The target is large ribosomal subunit protein uL18 from unclassified Candidatus Saccharibacteria, possibly one domain of it.

Target sequence: MSVTSRLARTKQQIRGDGNRPRLSVTISNAHVYAQIIDDRVGHTLVFSSSSAAGVTGSMSEKAQWVGSDIAQKAREADVARVIFDRRSRKFHGRVAAFAQAAREHGLEF

Starting antibody Fv, with its heavy (HC) and light (LC) chains each numbered sequentially: VH: EVQLVESGGGLVQPGGSLRLSCAASGLKVEYGGMRWVRQAPGKGLEWVSLIEIDGYTSYADSVKGRFIISRHNSKNILYLQMNSLRAEDTAVYFCARKDLKSGKSVWGQGTAVTVSA VL: DIQLTQSPSFLSASVGDRVTITCRASQGITTSLAWYQQKPGRAPKLLIYAASRLQSGVPSRFSGSGSGTVFTLTISSLQPEDFATYYCQQKNKFPYTFGQGTKLEIK

A model of the two together, with the target as the first chain:
């Protein structure tokens, strides 16, 4: 398998699967951001930001808050099944805190 | 300007069928989940069915196997096909959606279904 | 199925009163609980979602709290337009059941 084929498969894995929107998380040194994206139209459906909301605390607490927030918003609109796209390859504990909170509040990925 | 309007209710005999329509304006039915909720005369609310953004469907046990939720994206209509109707299906049927982008909770006015011999 | 039991089923109160309605779930639902107001002949109106989040356009005298199995809706100072029937709904696990309702009447 070529490097180009491997990269192409990786890009397909991070896109939504047909009708399933994509849950994307971005972690910086100071804040956590998340969005749910409808890849059919390229639009963000739901956004959550520890920065915009003024969330304080550790980065794991911010990740937990953002995971809870985006899941609650999505579930109220009957969005449950998503494709998880972690944009950051680092911060495994923070990504885990985000993912656990999102699953706890009803997202499936 | 965001609106849901139900139609197709009426009087039907037990064992009969009806198809309810929910016409949407100011929103696209395929860009979020859509749900049906019913209310029997003098009774509380009962969740009936939903179709999620990805097309996944779920039903209350009381209607499973008899009712089919669907949507027609280009017509911007949500449907509820109701088969093998029973007296206990008599209710006003509402369609509803929480619109993610606007944050608005939108309900139609309801359409009445009466199942009687 | 997750059963939701509201208490009281019927409540009589005066304008200006503080009113609290409780919803109990038969199993844990985290914060996946909504509150609706319904007047006769009308569609339900969402008041609170995710247990405590106030829906846009809803007066701040409405508030919700709770997690797990016990939830409350509070009206801090009852207004004439608040006389209605109130329902809780869980959205944790299918089917997304409603409570039986609480009818709030003027004393």
């Amino acid at each position: 398998m070529s490097v180009t084929s491997r990269l192409a498969r990786t890009k397909q894995q991070i896109r939504g699967d047909g009708n399933r929107p994509r849950l994307s998380v971005t972690i910086s040194n100071a804040h956590v951001y998340a969005q749910i994206i409808d890849d059919r139209v390229g639009h963000t459906l739901v956004f959550s930001s520890s920065s915009a909301a003024g969330v304080t605390g550790s980065m794991s607490e911010k990740a937990q808050w953002v995971g809870s927030d985006i899941a609650q918003k999505a579930r109220e609109a009957d969005v449950a099944r998503v494709i998880f796209d972690r944009r950051s390859r680092k911060f495994h504990g923070r990504v885990a805190a985000f993912a656990q909170a999102a699953r706890e509040h009803g997202l499936e990925f | 300007e965001v609106q849901l309007v139900e139609s197709g209710g009426g009087l039907v005999q037990p064992g009969g069928s009806l198809r309810l329509s929910c016409a949407a304006s100011g929103l696209k039915v395929e860009y979020g989940g859509m749900r049906w909720v019913r209310q029997a005369p003098g009774k509380g609310l009962e969740w009936v069915s939903l179709i999620e953004i990805d097309g996944y469907t779920s039903y209350a046990d009381s209607v499973k196997g008899r009712f089919i939720i669907s949507r027609h994206n280009s017509k911007n209509i949500l449907y509820l096909q109701m088969n093998s109707l029973r007296a206990e299906d008599t209710a006003v049927y509402f369609c509803a959606r929480k619109d993610l982008k606007s944050g608005k909770s939108v309900w139609g006015q309801g359409t009445a279904v009466t199942v009687s011999a | 199925d997750i059963q939701l039991t509201q208490s009281p089923s019927f409540l009589s109160a005066s304008v200006g009163d503080r009113v609290t309605i409780t919803c109990r779930a038969s199993q844990g639902i985290t914060t996946s609980l909504a509150w609706y107001q319904q007047k006769p002949g009308r569609a339900p109106k969402l008041l609170i979602y995710a247990a405590s989040r106030l829906q846009s356009g809803v007066p701040s005298r409405f508030s919700g709290s709770g997690s797990g199995t016990v939830f409350t809706l509070t009206i801090s100072s009852l207004q004439p337009e608040d006389f209605a029937t109130y329902y809780c709904q869980q959205k944790n696990k299918f089917p997304y059941t409603f409570g039986q309702g609480t009818k709030l009447e003027i004393k």

All structures and binding effects here come from computation, not measurement.

## Design 1: CDR-L3

For LC Tyr96Gln, the predicted binding verdict is unfavorable. Like the tyrosine, the glutamine only grazes target Arg75 and Asp78, so local contacts do not explain the loss. Elsewhere, HC Glu52 loses its salt bridge to target Arg81, and LC Arg53 approaches the like charge of target Lys73. The starting sequence remains the incumbent, the best design so far.

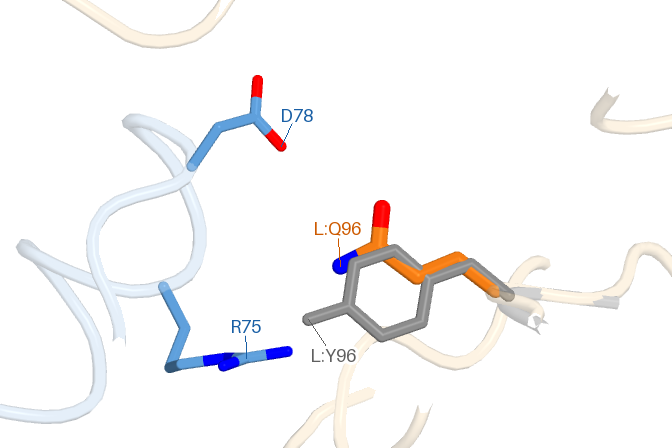
LC Tyr96Gln near target Arg75 and Asp78, with the old binder laid onto the new pose, the old side chain gray, the new one orange and target residues blue. Only one of the repeated predictions is pictured each time, with dashes for its possible hydrogen bonds; the text goes by what most predictions agree on, which may be fewer bonds.

## Design 2: CDR-H1

HC Tyr31Glu is predicted to leave the binder about as potent as the incumbent. The tyrosine packs against target Val41, whereas the glutamate merely brushes Val41, His43 and Leu45. The HC Glu52 salt bridge again disappears, suggesting that neither it nor the ring is essential in this pose. The change is not kept.

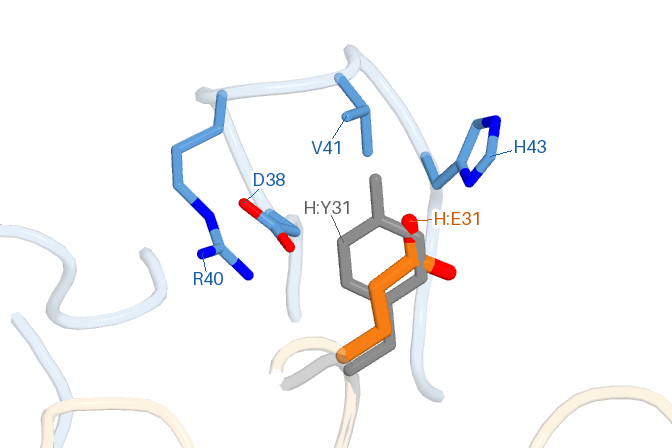
HC Tyr31Glu with target Asp38, Arg40, Val41 and His43.

## Design 3: CDR-H1, CDR-H2 and CDR-L2

Under HC Tyr31Gln/HC Asp54Glu/LC Arg53Ser, predicted affinity falls sharply. No reliable complex emerges, so only the old contacts can be read. Besides the HC Tyr31 packing, these include salt bridges from HC Asp54 to target Arg20 and Arg81, and from LC Arg53 to target Asp69. Glutamate keeps its charge but reaches farther, while serine gives up both charge and reach. No single change can be blamed, and the incumbent stands.

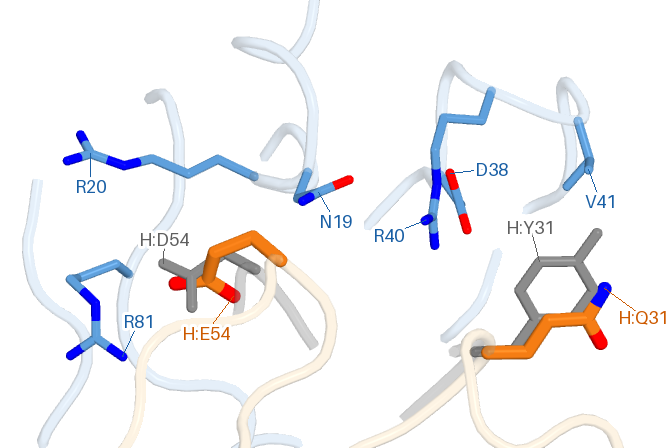
HC Asp54Glu and HC Tyr31Gln, laid onto the earlier design's pose, near target Arg20, Arg40, Val41 and Arg81.

## Design 4: CDR-H2

The computed outcome of HC Tyr56Ser is improved engagement of the target. The tyrosine lies against target Arg81; the serine keeps that contact and adds a hydrogen bond to target Arg20. The pose shifts, letting HC Ser58 hydrogen-bond to Arg81 and HC Glu52 reach the Arg81 backbone and pack against target Ala80. In exchange, HC Gly33 and HC Arg35 lose hydrogen bonds to the backbone of target Ala77 and Glu76, respectively.

A small hydroxyl side chain probably lets CDR-H2 settle more closely against these arginines. This design becomes the incumbent.

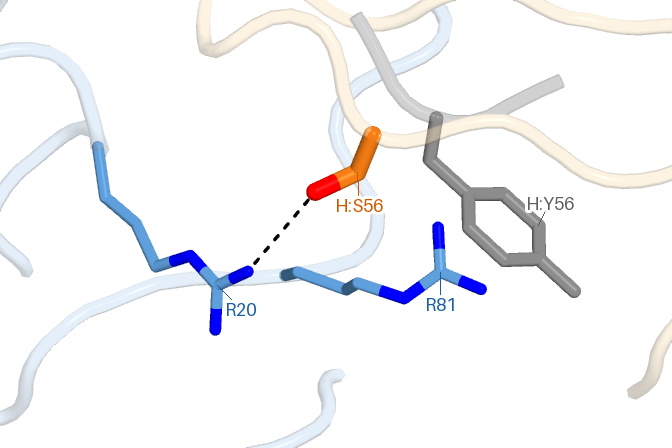
HC Tyr56Ser with target Arg20 and Arg81.

## Design 5: CDR-H2

Looking at HC Ser58Asp, the modelled verdict on binding is unfavorable. The serine's hydrogen bond to target Arg81 becomes a salt bridge, but LC Phe94 loses its packing against target Ala80. Arg81 already pairs with HC Glu52, so another carboxylate may not repay the cost of shedding its water. The serine stays.

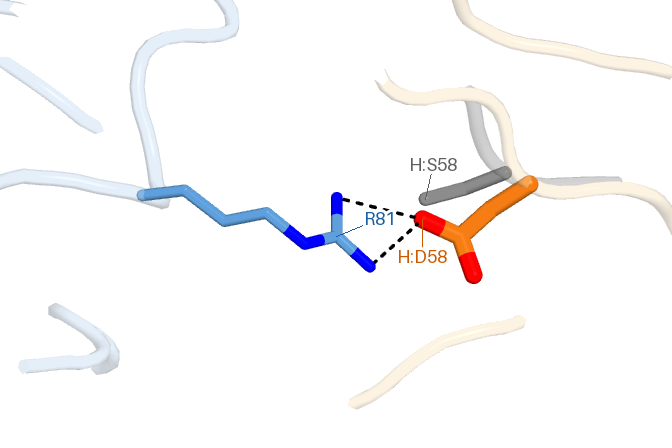
HC Ser58Asp with target Arg81.

## Design 6: CDR-H2

HC Ser58Asn is expected to make the binder less potent than the incumbent. The asparagine gives up the bond to target Arg81 and only skims target Gln13. HC Ser56 switches its hydrogen bond from target Arg20 to Arg81, and LC Thr30 stops packing against target His105. Since charged and neutral replacements both fare worse, serine's small size may be what suits this site. It is retained.

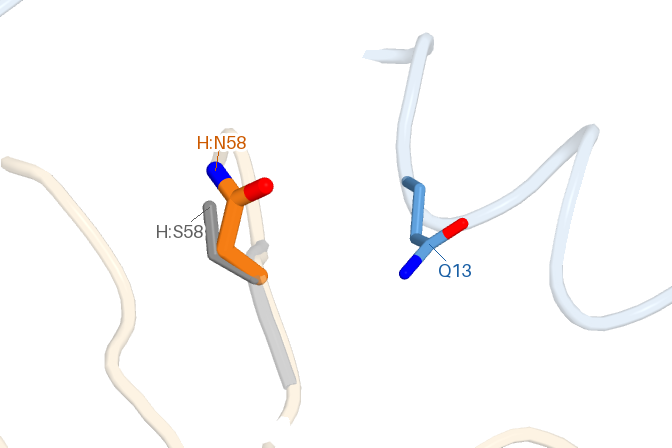
HC Ser58Asn near target Gln13, with the old binder laid onto the new pose.

## Design 7: CDR-L2

With LC Arg53Lys, computed affinity holds about steady. Lysine preserves the salt bridge to Asp69 and the hydrogen bond to Gln72, both on a target helix. The close approach to target Lys73 disappears without evident benefit. Either long, positive side chain seems adequate, and the incumbent keeps its arginine.

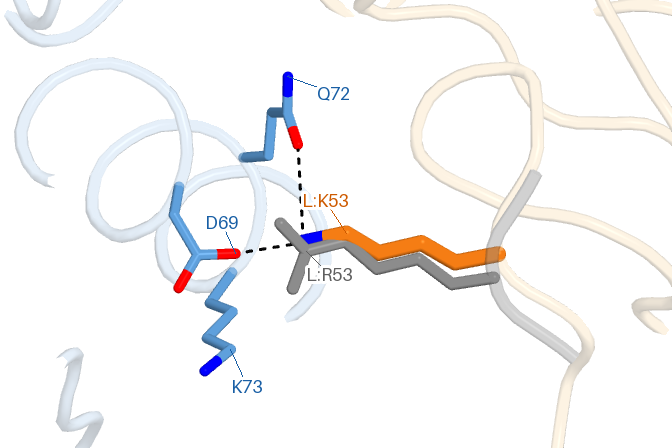
LC Arg53Lys with target Asp69, Gln72 and Lys73.

## Design 8: CDR-L1

The predicted result of LC Ser32Val is better engagement. Serine hardly reaches target His105, whereas valine packs against both His105 and Arg75. Its branched, nonpolar side chain plausibly fills space between these helical residues. Nearby, LC Lys91 gains hydrogen bonds to the backbone of target Arg75 and Glu76. The valine joins HC Ser56 in the new incumbent.

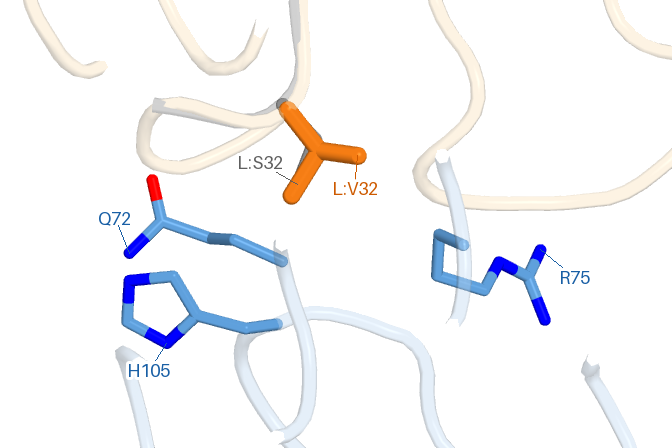
LC Ser32Val with target Gln72, Arg75 and His105.

## Design 9: CDR-H2, CDR-H3 and CDR-L3

For HC Glu52Met/HC Lys98Ile/LC Asn92Tyr, the computed binding verdict is strongly unfavorable. The variant has no dependable pose. In the incumbent, HC Glu52 forms a salt bridge with target Arg81 and hydrogen-bonds to the backbone there and at Ala80. HC Lys98 pairs with target Glu76, and LC Asn92 bonds to the backbone of target Glu104.

Methionine and isoleucine cannot supply those charges, and tyrosine needs more room than asparagine. Their separate effects are unknown, and none is kept.

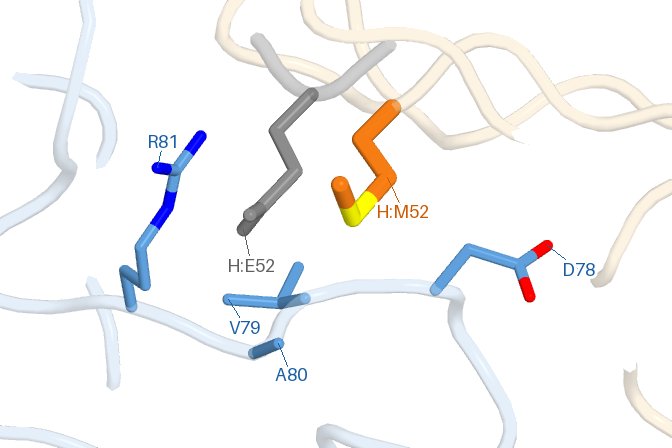
HC Glu52Met with target Asp78, Val79, Ala80 and Arg81.

## Design 10: CDR-H1, CDR-H2 and CDR-L1

HC Gly33Tyr/HC Ser56Glu/LC Thr30Tyr is predicted to render the binder far less potent. HC Tyr33 packs against target Asp78 and Val79, where glycine made little contact, but HC Glu52 loses its hold on target Ala80. HC Glu56 lacks the serine's bond to target Arg20 and scarcely meets Arg81. LC Tyr30 keeps the threonine's packing on target Glu104 but not on His105. Added bulk may disturb the fit at any of these sites, and the incumbent is unchanged.

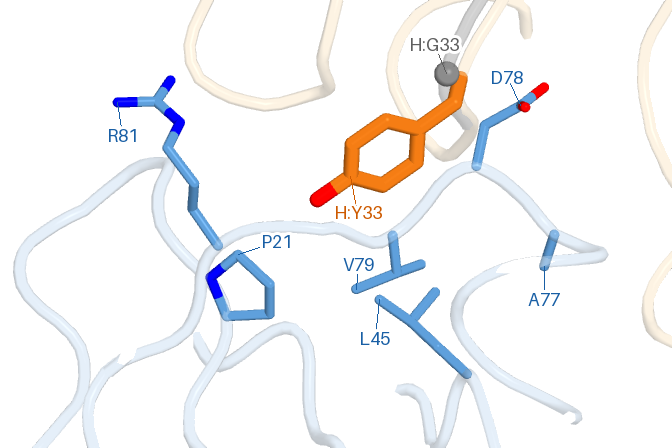
HC Gly33Tyr with target Pro21, Leu45, Ala77, Asp78, Val79 and Arg81.

## Design 11: CDR-H2

Under HC Leu50Gly, modelled affinity drops steeply. Leucine packs against target Asp78, while glycine makes no lasting contact. HC Glu52 also loses its salt bridge, backbone hydrogen bond and packing with target Arg81, although HC Asp54 picks up a salt bridge to that residue. The leucine probably supports the surface that holds this target loop, and it stays.

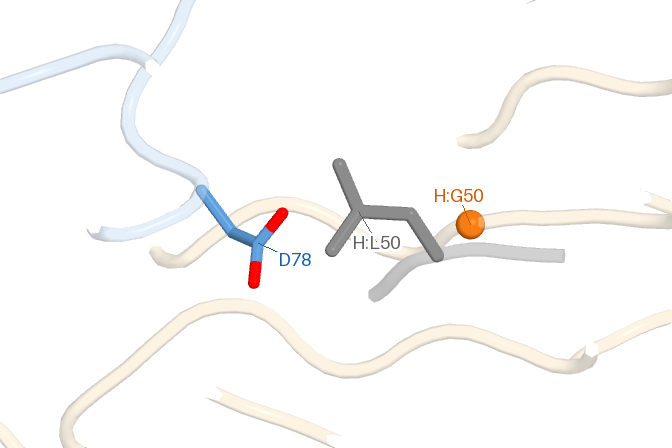
HC Leu50Gly with target Asp78.

## Design 12: CDR-H2

The computed outcome of HC Ser58Asp, now in the presence of LC Val32, is again a loss of engagement. A salt bridge to target Arg81 once more replaces the hydrogen bond, and this time LC Val32 loses its packing against target Arg75. In both backgrounds, the new charge pair comes with lost packing elsewhere. The change is discarded.

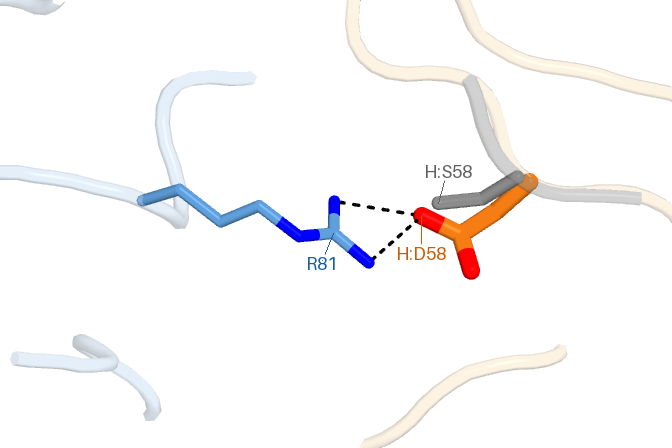
HC Ser58Asp beside target Arg81.

## Design 13: CDR-H2, CDR-H3 and CDR-L3

Looking at HC Ser56Thr/HC Ser105Asp/LC Asn92Leu, the predicted binding verdict is favorable. Threonine preserves the serine's hydrogen bond to target Arg20 and its packing on Arg81. HC position 105 makes no steady contact with either side chain. LC Leu92 keeps the main-chain hydrogen bond to target Arg75 and trades the asparagine's bond to target Glu104 for packing against target His105.

More nonpolar contact with that histidine is a plausible benefit, but the changes are not tested separately. All three enter the incumbent.

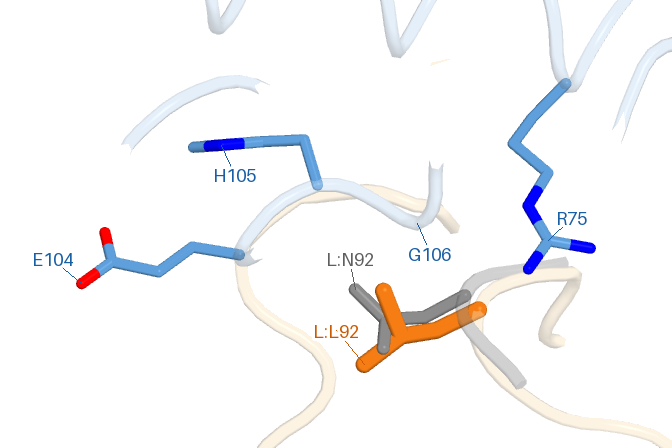
LC Asn92Leu with target Arg75, Glu104, His105 and Gly106.

## Design 14: CDR-H1

HC Gly33Val is expected to make the binder much less potent than the incumbent. Like the earlier tyrosine, valine packs against target Asp78 and Val79, and HC Glu52 again loses its contacts with target Ala80. HC Leu50 also parts from Asp78. Because this change stands alone, it suggests that glycine leaves room the target loop needs. The glycine is retained.

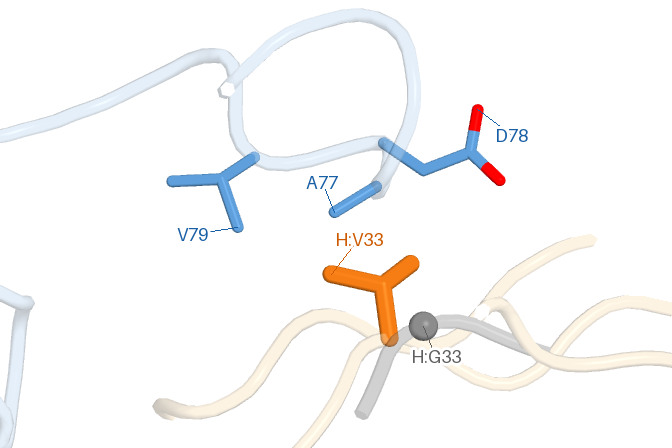
HC Gly33Val with target Ala77, Asp78 and Val79.

## Design 15: CDR-H2

With HC Asp54Asn, predicted affinity goes down. Asparagine has nearly the same shape and still packs against target Asn19 and Arg20, but it cannot form the salt bridge to Arg20. A salt bridge gained between LC Lys91 and target Glu76 does not compensate. The negative charge appears to matter here, and the aspartate stays.

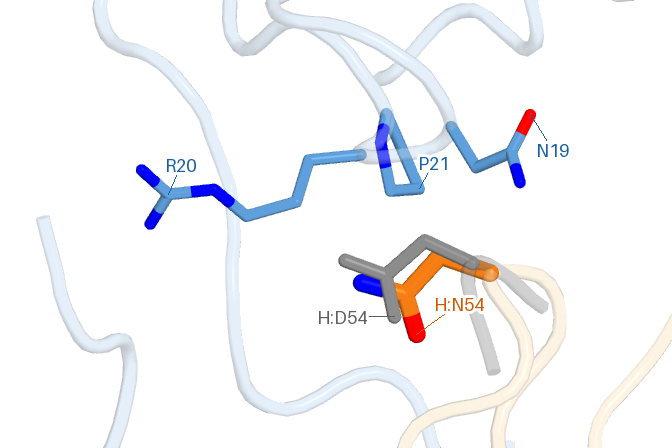
HC Asp54Asn with target Asn19, Arg20 and Pro21.

## Design 16: CDR-L3

The modelled outcome of LC Tyr96Glu is stronger engagement. In the incumbent, the tyrosine packs against target Arg75 and hydrogen-bonds to it. Glutamate forms a salt bridge instead, which apparently outweighs its closeness to the like charge of target Asp78. The similarly sized but neutral glutamine fared worse than tyrosine, which points to charge as the advantage, although that comparison involves an earlier pose. The change is kept.

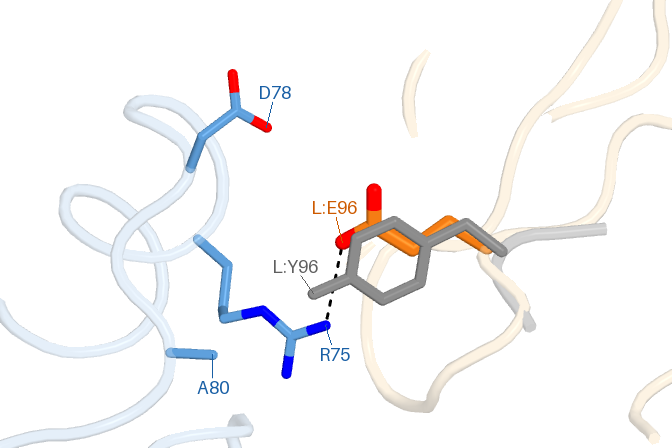
LC Tyr96Glu with target Arg75, Asp78 and Ala80.

## What the target wants

Design 16 is the best overall and is predicted to bind far better than the start. It carries HC Tyr56Thr/HC Ser105Asp/LC Ser32Val/LC Asn92Leu/LC Tyr96Glu, and its interface is modelled with confidence.

Final sequence: VH: EVQLVESGGGLVQPGGSLRLSCAASGLKVEYGGMRWVRQAPGKGLEWVSLIEIDGTTSYADSVKGRFIISRHNSKNILYLQMNSLRAEDTAVYFCARKDLKSGKDVWGQGTAVTVSA VL: DIQLTQSPSFLSASVGDRVTITCRASQGITTVLAWYQQKPGRAPKLLIYAASRLQSGVPSRFSGSGSGTVFTLTISSLQPEDFATYYCQQKLKFPETFGQGTKLEIK

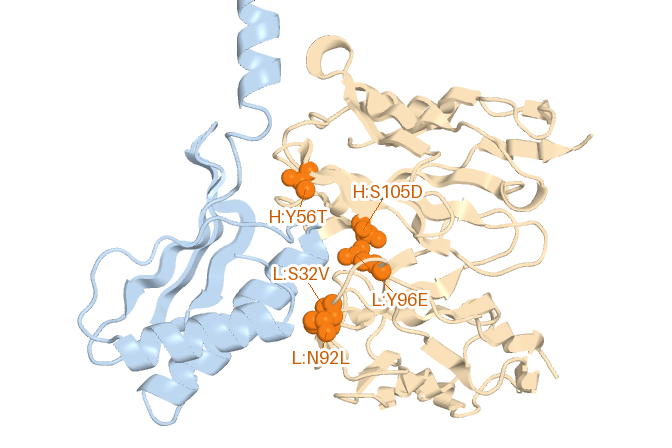
The whole final complex, with the target pale blue, the binder pale orange and side chains that differ from the start as orange spheres.

Around target Arg20 and Arg81, the predictions favor a negative charge at HC 54 and small hydroxyl side chains at HC 56 and 58. HC Glu52 bonds extensively to the adjoining target loop, though it is never changed alone. That loop, from Asp78 to Arg81, appears to need the bulk of leucine at HC 50 and the space left by glycine at HC 33.

Along the target helices, the predictions favor glutamate at LC 96 for Arg75, and either arginine or lysine at LC 53 for Asp69. Target His105 suits nonpolar packing from valine at LC 32 and possibly leucine at LC 92. The preferred models also retain HC Lys98 against target Glu76, and HC Arg35 and LC Lys91 against target Asp78.

The predictions argue against adding a side chain at HC 33, removing the one at HC 50, neutralizing HC 54, or placing aspartate or asparagine at HC 58. On this target, a new contact or salt bridge seems to help only when the surrounding fit survives.